# Side-chain swaps in a nanobody modelled against a Listeria kinase

An arginine stands out in this site on UDP-N-acetylglucosamine kinase from Listeria: it sits on a strand, with hydrophobic side chains and acidic residues for neighbours. The binder is a nanobody (VHH), and numbering is sequential along each chain. All structures and binding effects described here are calculated, and none is measured.

Target sequence: MIQLDTKSRFSSNGVYTTTRRQLHEDIARHFLSGAQSQGMIAIILGGGSGAGKTSVATDIIGTKGFVVVDSDAIKEHIPEYSKFMQQHISTASDLVHEESTDIAKNLLHTAIQSRLSLIYDGTFANHNKYKRLISQLKQKQYTIQLIIIDVDISVAKRRVKARFAENQRYVPEEVVQKTNSAVAKNFIALKDSVDEYLILDNSLNGTSPTIIARKDKGCPPIVFNDYAYHFFLKKGRQF

Starting nanobody: DVQLQASGGGSVQAGGSLRLSCVASQNIYRFPFMGWYRQVPGSQRERVALIMLNYKSYAGSVEGRFTISRDNAKNSIYLQMNNLKPEDSAVYYCRALYGQDYWGQGTQVTVSS

Computed backbone of the complex, before any changes:
């Protein structure tokens, strides 16, 4: 039997119940706490499933002082998600996805209007979403930094399979490949719209990422690994 | 095979200044992330400052007093520490991420009342 997703359960005609809106406000308050209003830096993460994007954000960059906009982290605060996971429902993530996305949109809007430094922890795969995000950030005069974590697709597929065994989050292999290609395509399309970017190779397990290319504000880009840069761009040009 | 050499520590009275240096054995453009950390015995290392691209971030306890900077020609990063407090006493380590974590050996900073 297909369980109704939480957006369908708790909203009508696009409006969440009063009690559910209070939950959304409580979740947003959690992610806004400790954020600082200085610097106006927006870090946009890019990378598909299996790239290791989260470990770069948490273990290397650190999140203190940032509003972290991460719809997957928001799912952990939706009460039904824990229940679905305890029941071993393989679609648990899908059942809360639309609601987590709505919460993430409101959180992002609040962060930008309050001129808070932020980390946008998505994939960078959706062209229209990220074009709009960059436009909003530019209008508010954020410094925009794009950090792409690239990975060999076979490595990404193995990591996704291992993660499913650990935490029951299923991602089909064709989605892993398609998302990795879409990230590269969007980089080609949007790289000149950001102030700075960094492309990292995170294909080796147990090691820190290595640099493929960087662009500092006001400087031409520098390619450190022509081979890896070519393969990254090729992903974006394949149909 | 990346070596980081941290230096510039010492003893200073409260309100004083110190400048830490970290020299890398390779071109620091190759390090996507570099920073300064500090550790008091019995505690975990804490991040003091990070430099990534032209982004600089600081722990709240040092913001406004410390400045991280990068000199690519000298393969170095620096930590200018002003208005030092006894709470800043620690061993300071530089860190670089490139293929793995690289840490300098540390330099002691001691701030007396």
């Amino acid at each position: 039997m297909i369980q109704l997703d939480t957006k369908s359960r708790f909203s009508s005609n696009g409006v969440y119940t009063t009690t559910r809106r209070q939950l959304h406000e409580d979740i947003a308050r959690h992610f806004l706490s400790g954020a600082q209003s200085q610097g106006m830096i927006a870090i946009i993460l890019g990378g598909g499933s299996g790239a290791g994007k989260t470990s770069v954000a948490t273990d290397i960059i650190g999140t203190k002082g940032f509003v972290v906009v991460d719809s997957d982290a928001i799912k952990e605060h939706i009460p039904e998600y824990s229940k679905f996971m305890q029941q071993h429902i393989s679609t648990a993530s899908d059942l809360v996805h639309e609601e987590s996305t709505d919460i993430a949109k409101n959180l992002l809007h609040t962060a930008i209007q309050s001129r808070l430094s932020l980390i946008y922890d998505g994939t960078f795969a959706n062209h229209n979403k990220y074009k709009r995000l960059i436009s909003q950030l530019k209008q508010k005069q954020y410094t925009i930094q794009l950090i792409i974590i690239d990975v060999d697709i076979s490595v990404a597929k193995r990591r996704v399979k291992a993660r499913f065994a650990e935490n029951q989050r299923y991602v089909p292999e064709e989605v892993v490949q398609k998302t990795n290609s879409a990230v590269a395509k969007n980089f080609i399309a949007l790289k000149d719209s950001v102030d700075e970017y960094l492309i990292l190779d995170n294909s080796l397990n147990g090691t820190s990422p290595t640099i493929i290319a960087r662009k500092d504000k006001g400087c031409p880009p520098i390619v450190f690994n022509d081979y890896a840069y070519h393969f990254f761009l090729k992903k974006g040009r394949q149909f | 095979d990346v070596q980081l050499q941290a230096s510039g520590g010492g003893s200073v009275q409260a309100g004083g200044s110190l400048r830490l240096s970290c020299v890398a054995s390779q071109n620091i453009y190759r390090f996507p992330f570099m920073g300064w950390y500090r550790q008091v015995p019995g505690s975990q290392r804490e991040r003091v400052a990070l430099i990534m691209l032209n982004y600089k971030s600081y722990a709240g306890s040092v913001e406004g007093r410390f400045t991280i900077s990068r000199d690519n020609a000298k393969n170095s990063i620096y930590l200018q520490m002003n208005n030092l407090k006894p709470e800043d006493s620690a061993v300071y380590y530089c860190r670089a991420l490139y293929g793995q974590d690289y840490w300098g050996q540390g330099t002691q900073v001691t701030v007396s009342s």

In the starting model, that arginine, Arg214 of the target, hydrogen-bonds to the backbone of binder Tyr29 in CDR1. The rest of CDR1 and CDR2 cover target strands bearing Gln145, Glu196, Leu198 and Leu200, along with helical Ile60 and Ile61. CDR3 meets the target loop at Ser208 and Pro209. Every swap is in the binder, and each mutant is built on and compared with the working design, the best so far.

1. Leu53Asn makes predicted affinity fall sharply. The CDR2 leucine lies against target Gln145, Glu196, Tyr197, Leu198 and Arg214, whereas the asparagine mutant cannot be placed reliably on the target. A small amide is probably a poor substitute for a branched hydrocarbon on this strand surface. Leu53 stays.

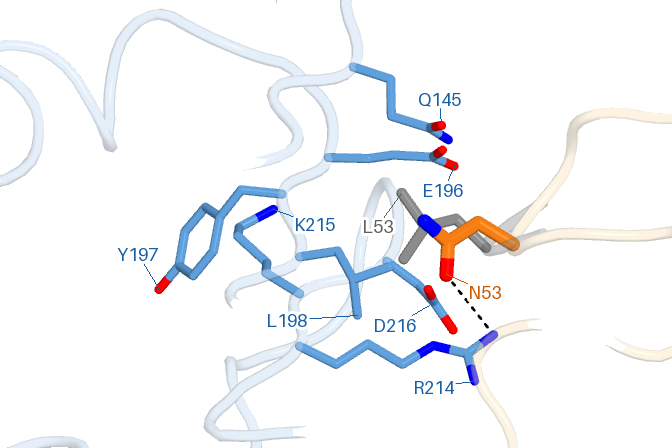
Leu53Asn near target Gln145, Glu196, Tyr197, Leu198 and Arg214, with the old side chain gray, the new one orange and target residues blue. Only one of the repeated predictions is pictured each time, with dashes for its possible hydrogen bonds; the description keeps to bonds found in a majority of the models.

2. With Tyr29Glu/Phe33Leu/Tyr55Phe/Gly99Ala, the modelled interface deteriorates severely. Before the swaps, Tyr29 touches target Ile222 and Phe224, Phe33 covers Ile60, Ile61 and Leu200, Tyr55 meets Ile41 and Phe66, and Gly99 bonds through its backbone to Ser208 and Pro209. Afterwards no dependable binding geometry emerges. All three CDRs change together, so no single swap can be blamed, and none is kept.

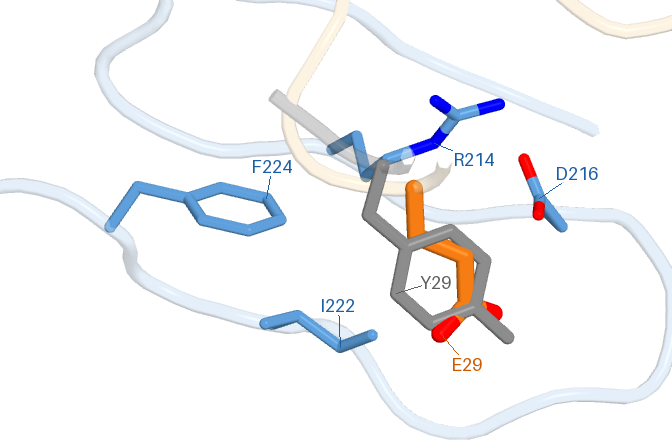
Tyr29Glu beside target Arg214, Asp216, Ile222 and Phe224.

3. Ser57Lys is predicted to boost binding greatly. The CDR2 serine has no consistent partner, but lysine hydrogen-bonds to the backbone of target Gly62 and Lys64 and rests against Phe66. Its length apparently carries the amino group to the loop's carbonyl oxygens, while its methylenes suit the aromatic ring. This mutant becomes the working design.

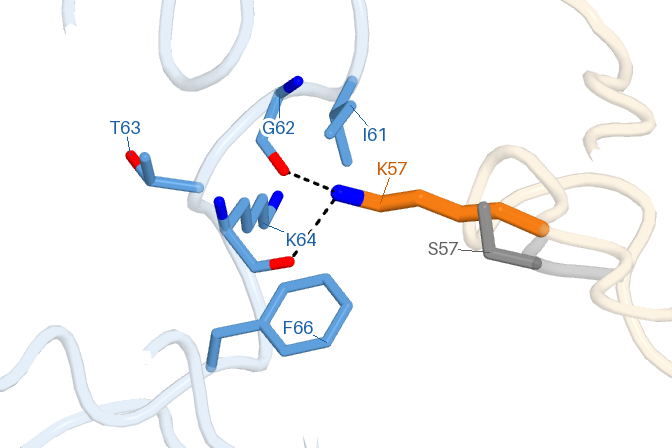
Ser57Lys with target Ile61, Gly62, Thr63, Lys64 and Phe66.

4. Ile28Phe/Tyr29Phe/Leu53Pro/Asn54Arg makes the modelled interaction much weaker. Ile28 only grazes target Arg214, but the swaps also replace Tyr29, the broadly engaged Leu53, and Asn54, which hydrogen-bonds to target Glu196. The mutant's position on the target is too uncertain to assign contacts. Proline may distort CDR2, though its effect cannot be separated from the others. The set is dropped.

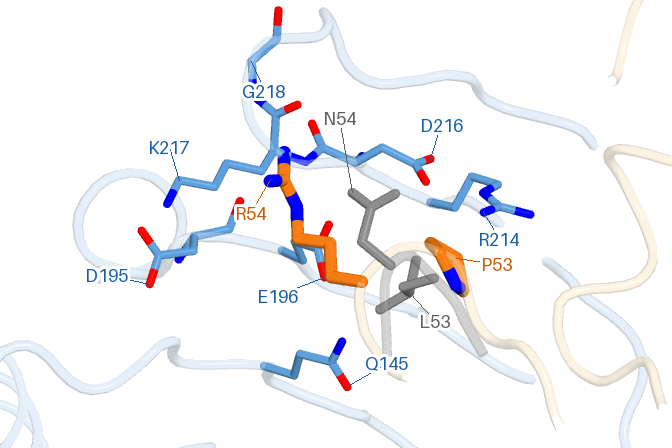
Leu53Pro/Asn54Arg laid onto the earlier design's pose, near target Gln145, Glu196, Arg214 and Asp216.

5. Predicted affinity falls steeply with Leu50Tyr. The CDR2 leucine sits against target Ile61; tyrosine instead hydrogen-bonds to that residue's backbone, and binder Tyr98 loses touch with target Thr210. The new bond does not seem to repay the lost hydrophobic fit, perhaps because the ring is too bulky here. Leucine is retained.

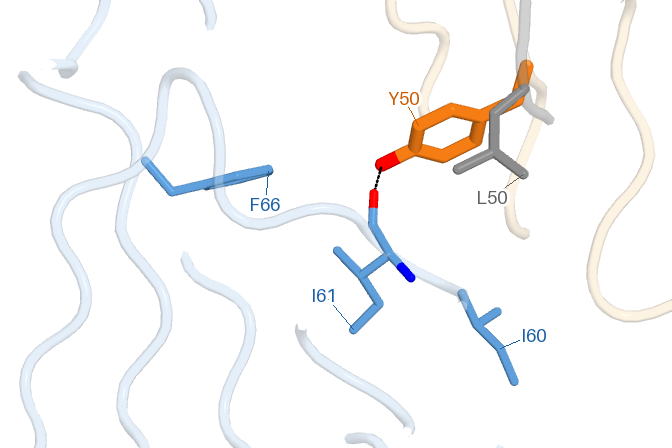
Leu50Tyr next to target Ile60, Ile61 and Phe66.

6. Arg30Asn is predicted to diminish binding. The CDR1 arginine leans on target Phe224, whereas asparagine only brushes Phe224 and Ile211. Poorer contact with the ring may account for the loss, and the swap is not adopted.

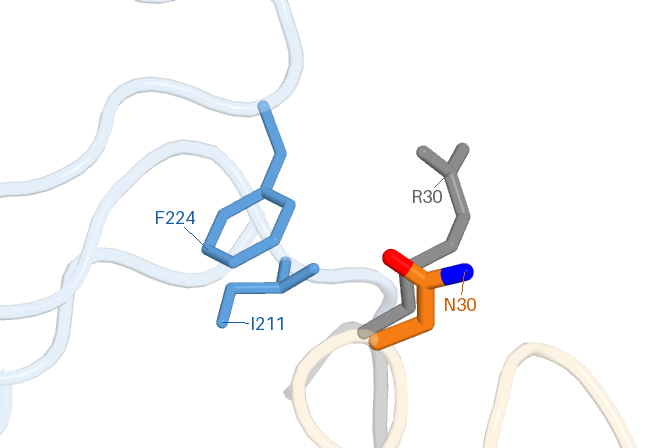
Arg30Asn with target Ile211 and Phe224.

7. The swap Tyr29Phe causes the modelled interface to deteriorate markedly. Both residues make the backbone hydrogen bond to target Arg214, and both touch Arg214, Ile222 and Phe224. Only a hydroxyl is removed, and the contacts do not explain the penalty. The working design is unchanged.

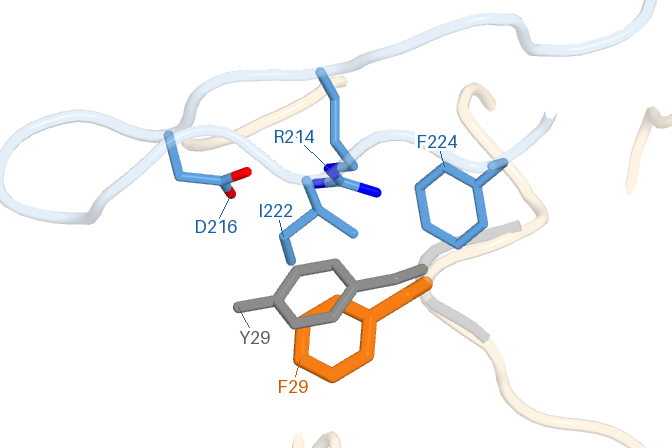
Tyr29Phe among target Arg214, Asp216, Ile222 and Phe224.

8. For Ile28Leu/Leu50Phe/Leu53Phe/Gly99Ser, the modelled interaction gets far weaker. Leu28 still grazes target Arg214 and Phe50 still meets Ile61, but Phe53 no longer reaches Arg214 and Ser99 loses the backbone bond to Pro209. Binder Asn54 also gives up its hydrogen bonds to target Glu196, and Pro32 leaves Leu200, although binder Phe33 and Lys57 gain contact with target Leu198 and Lys64, respectively. The larger rings may displace CDR2, but no swap is isolated and all are discarded.

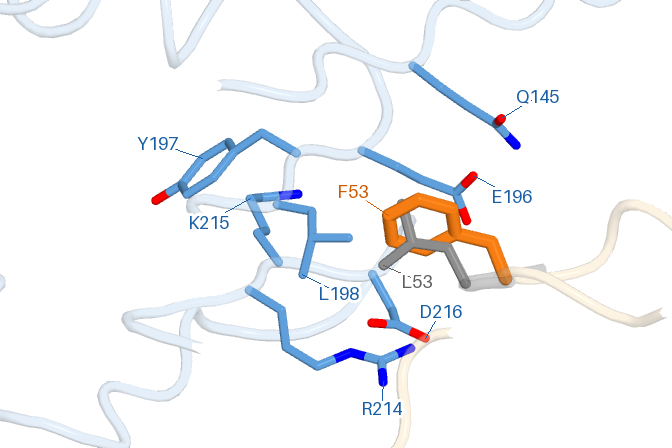
Leu53Phe against target Gln145, Glu196, Tyr197, Leu198 and Arg214.

9. Asn54Leu is predicted to diminish binding substantially. Leucine keeps the backbone bond to target Glu196 and touches Lys217, but it cannot replace asparagine's side-chain hydrogen bond. Binder Leu53 also loses target Arg214, and Lys57 loses Phe66. Putting hydrocarbon beside a carboxylate in place of a hydrogen-bond donor is the likely cost. Asn54 stays.

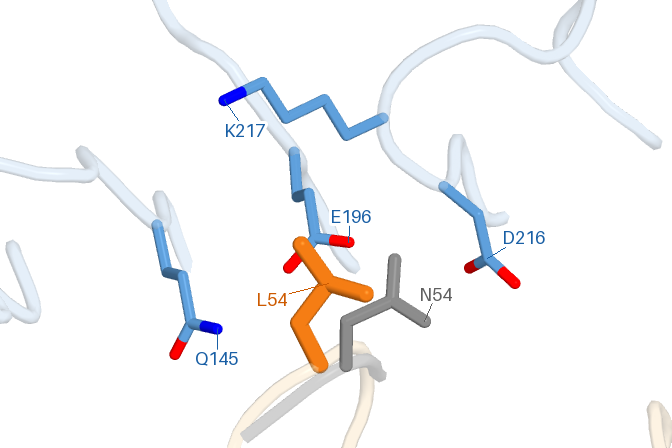
Asn54Leu near target Gln145, Glu196, Asp216 and Lys217.

10. With Leu53Trp, predicted affinity falls a long way. Tryptophan keeps most of leucine's partners, trades target Arg214 for Ile147 and hydrogen-bonds to Asp216. However, binder Asn54 loses its bonds to target Glu196 and Pro32 leaves Leu200, just as in the mutant containing Phe53. A large ring here seems to gain contacts at its neighbours' expense, and leucine is kept.

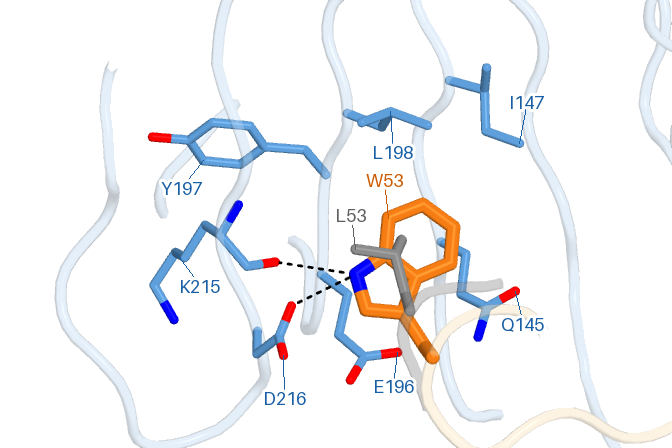
Leu53Trp with target Gln145, Ile147, Glu196, Tyr197, Leu198 and Asp216.

11. Tyr29Leu improves the modelled interface. Leucine preserves the backbone bond to target Arg214 and contact with Arg214 and Phe224, while giving up Ile222. A ring therefore appears unnecessary, and a smaller side chain may fit more easily, though the contacts show no obvious gain. Leu29 joins Lys57 in the working design.

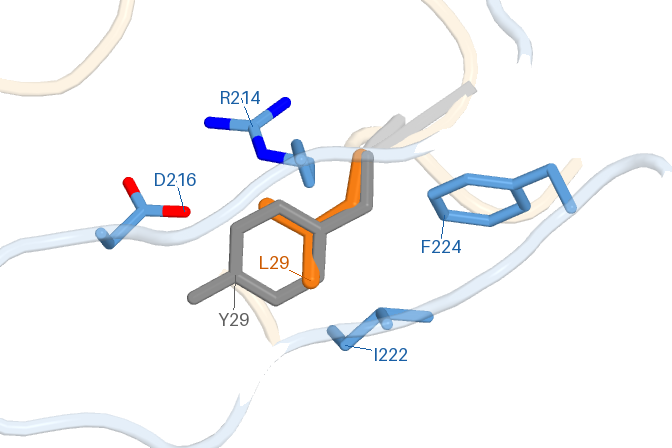
Tyr29Leu beside target Arg214, Asp216, Ile222 and Phe224.

12. Asn54Ser leaves predicted affinity essentially unchanged. Serine maintains both side-chain and backbone hydrogen bonding to target Glu196, although binder Leu53 loses target Arg214 and Lys57 loses a bond to the Ile61 backbone. Set beside the leucine result, this suggests that a small donor is what position 54 needs. The swap is not carried forward from this mutant.

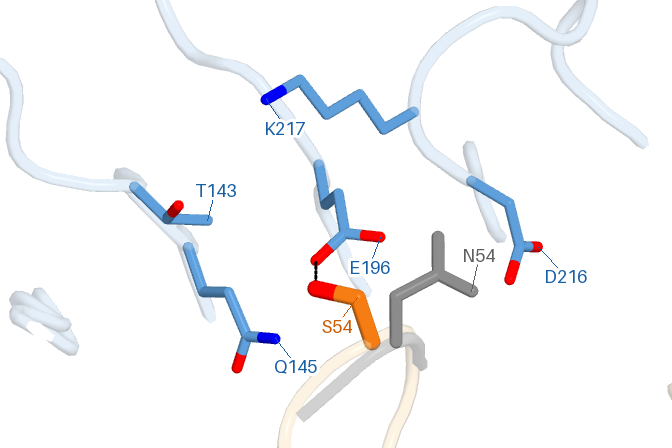
Asn54Ser near target Thr143, Gln145, Glu196 and Lys217.

13. After Leu29Lys, the modelled interaction is much weaker. Leucine's contacts with target Arg214 and Phe224 disappear, lysine finds no stable partner, and the nanobody shifts. Binder Met52, Asn54 and Lys57 lose backbone hydrogen bonds with target Gln145, Glu196 and Ile61, respectively. Repulsion between lysine and target Arg214 is a plausible cause. Leu29 remains.

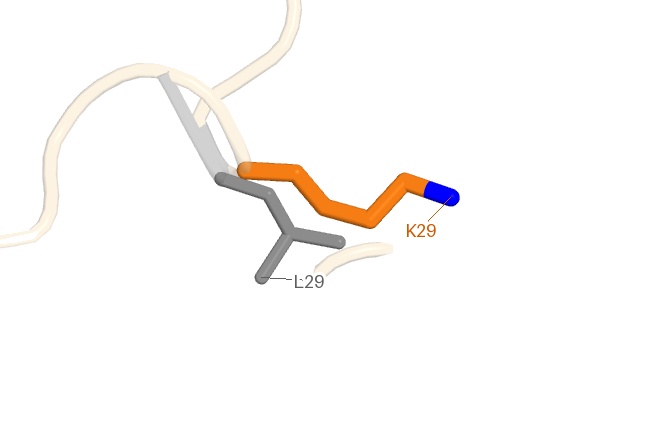
Leu29Lys, with the old binder laid onto the new pose and no target residue near enough to draw.

14. Arg30Ser/Asn54Ser/Tyr55Leu/Tyr98Asn is predicted to boost binding. Ser30 keeps contact with target Phe224, Ser54 hydrogen-bonds to Gln145 as well as Glu196, and Leu55 takes over tyrosine's place against Ile41 and Phe66. In CDR3, Asn98 exchanges contact with target Thr210 for a hydrogen bond to the Ile211 backbone. Binder Phe33 gains target Ile61 and Met52 trades its Gln145 bond for contact with Leu198, while binder Leu29 and Leu53 lose Phe224 and Arg214, respectively. Asn54Ser alone was neutral, so the gain probably involves the other swaps, but none can be singled out. All four enter the working design.

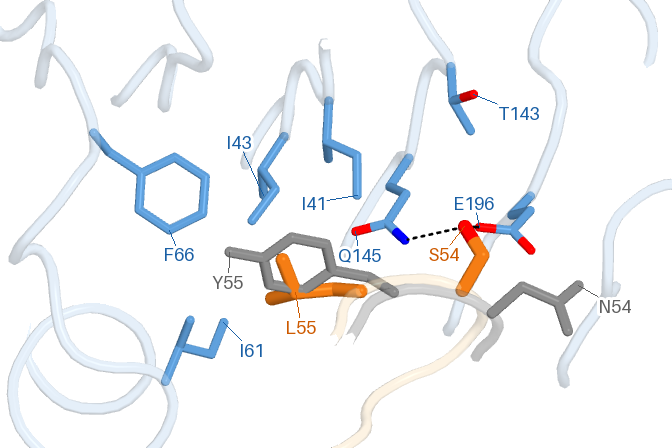
Asn54Ser/Tyr55Leu with target Ile41, Phe66, Gln145 and Glu196.

15. The modelled interface is about the same with Leu29Ile. Isoleucine retains leucine's backbone bond and contact with target Arg214 and also reaches Phe224. That extra contact brings no evident benefit, so leucine stays.

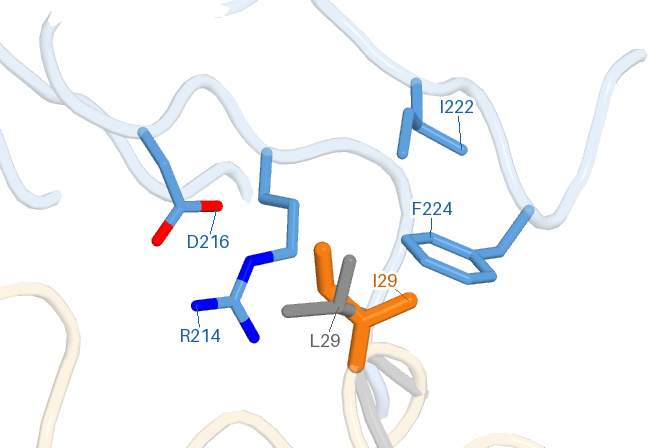
Leu29Ile among target Arg214, Asp216, Ile222 and Phe224.

16. Ser30Met has no appreciable effect on predicted affinity. Both side chains touch target Phe224, and methionine's length finds no further partner. The position seems to accept quite different sizes when that contact holds. Serine is retained.

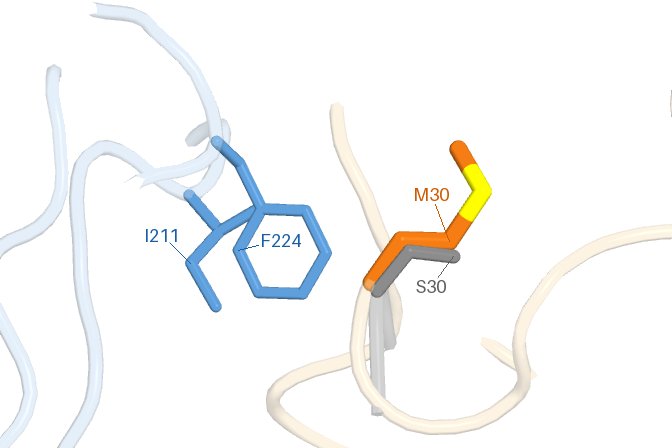
Ser30Met next to target Ile211 and Phe224.

17. With Leu29Gln, the modelled interaction holds steady. Glutamine makes the same backbone bond and contact with target Arg214 as leucine. A neutral polar side chain apparently serves as well as a hydrophobic one, and the working design stands.

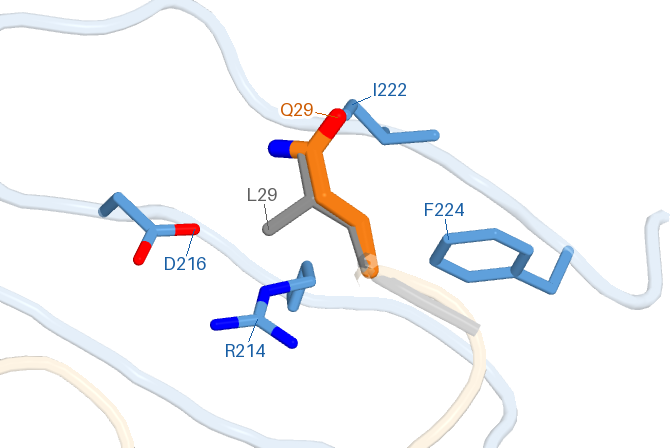
Leu29Gln beside target Arg214, Asp216, Ile222 and Phe224.

The best design overall is mutant 14, which differs from the start by Tyr29Leu/Arg30Ser/Asn54Ser/Tyr55Leu/Ser57Lys/Tyr98Asn. Its interface is modelled with confidence, and its predicted affinity is far higher than the starting nanobody's.

Final nanobody: DVQLQASGGGSVQAGGSLRLSCVASQNILSFPFMGWYRQVPGSQRERVALIMLSLKKYAGSVEGRFTISRDNAKNSIYLQMNNLKPEDSAVYYCRALNGQDYWGQGTQVTVSS

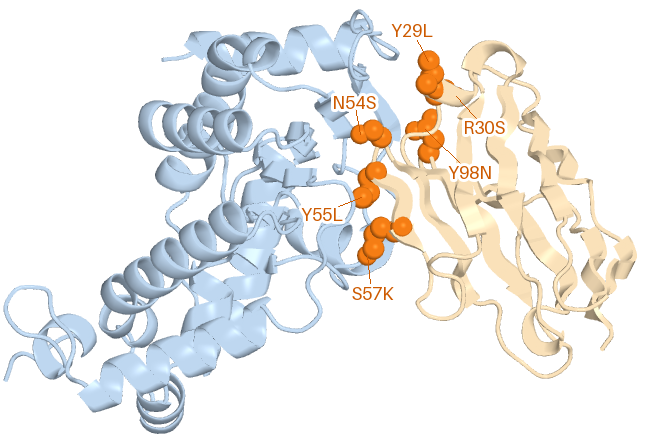
The whole final complex, with the target pale blue, the binder pale orange and side chains that differ from the start as orange spheres.

Against this target, the predictions favor a hydrophobic core of moderate-sized side chains bordered by hydrogen bonds. They prefer binder Leu50 against target Ile61 and Leu53 on the strands around Leu198. Binder Pro32, Phe33 and Met52 complete that core, though none was varied alone. The clearest predicted gain comes from Lys57, which reaches the target backbone from Ile61 to Lys64. Position 54 does best with a small donor, serine or asparagine, facing target Glu196. Position 29 favors an uncharged, non-aromatic residue (leucine, isoleucine or glutamine) with its backbone bonded to target Arg214, and position 30 one that stays against target Phe224. Leu55 and Asn98 are supported only as part of a group, while Gly99 supplies backbone bonds to target Ser208 and Pro209.

The predictions disfavor aromatic rings at binder positions 50 and 53, asparagine at 30 or 53, leucine at 54, and lysine or phenylalanine at 29. A new hydrogen bond is not enough in these models when it comes at the expense of the fit around it.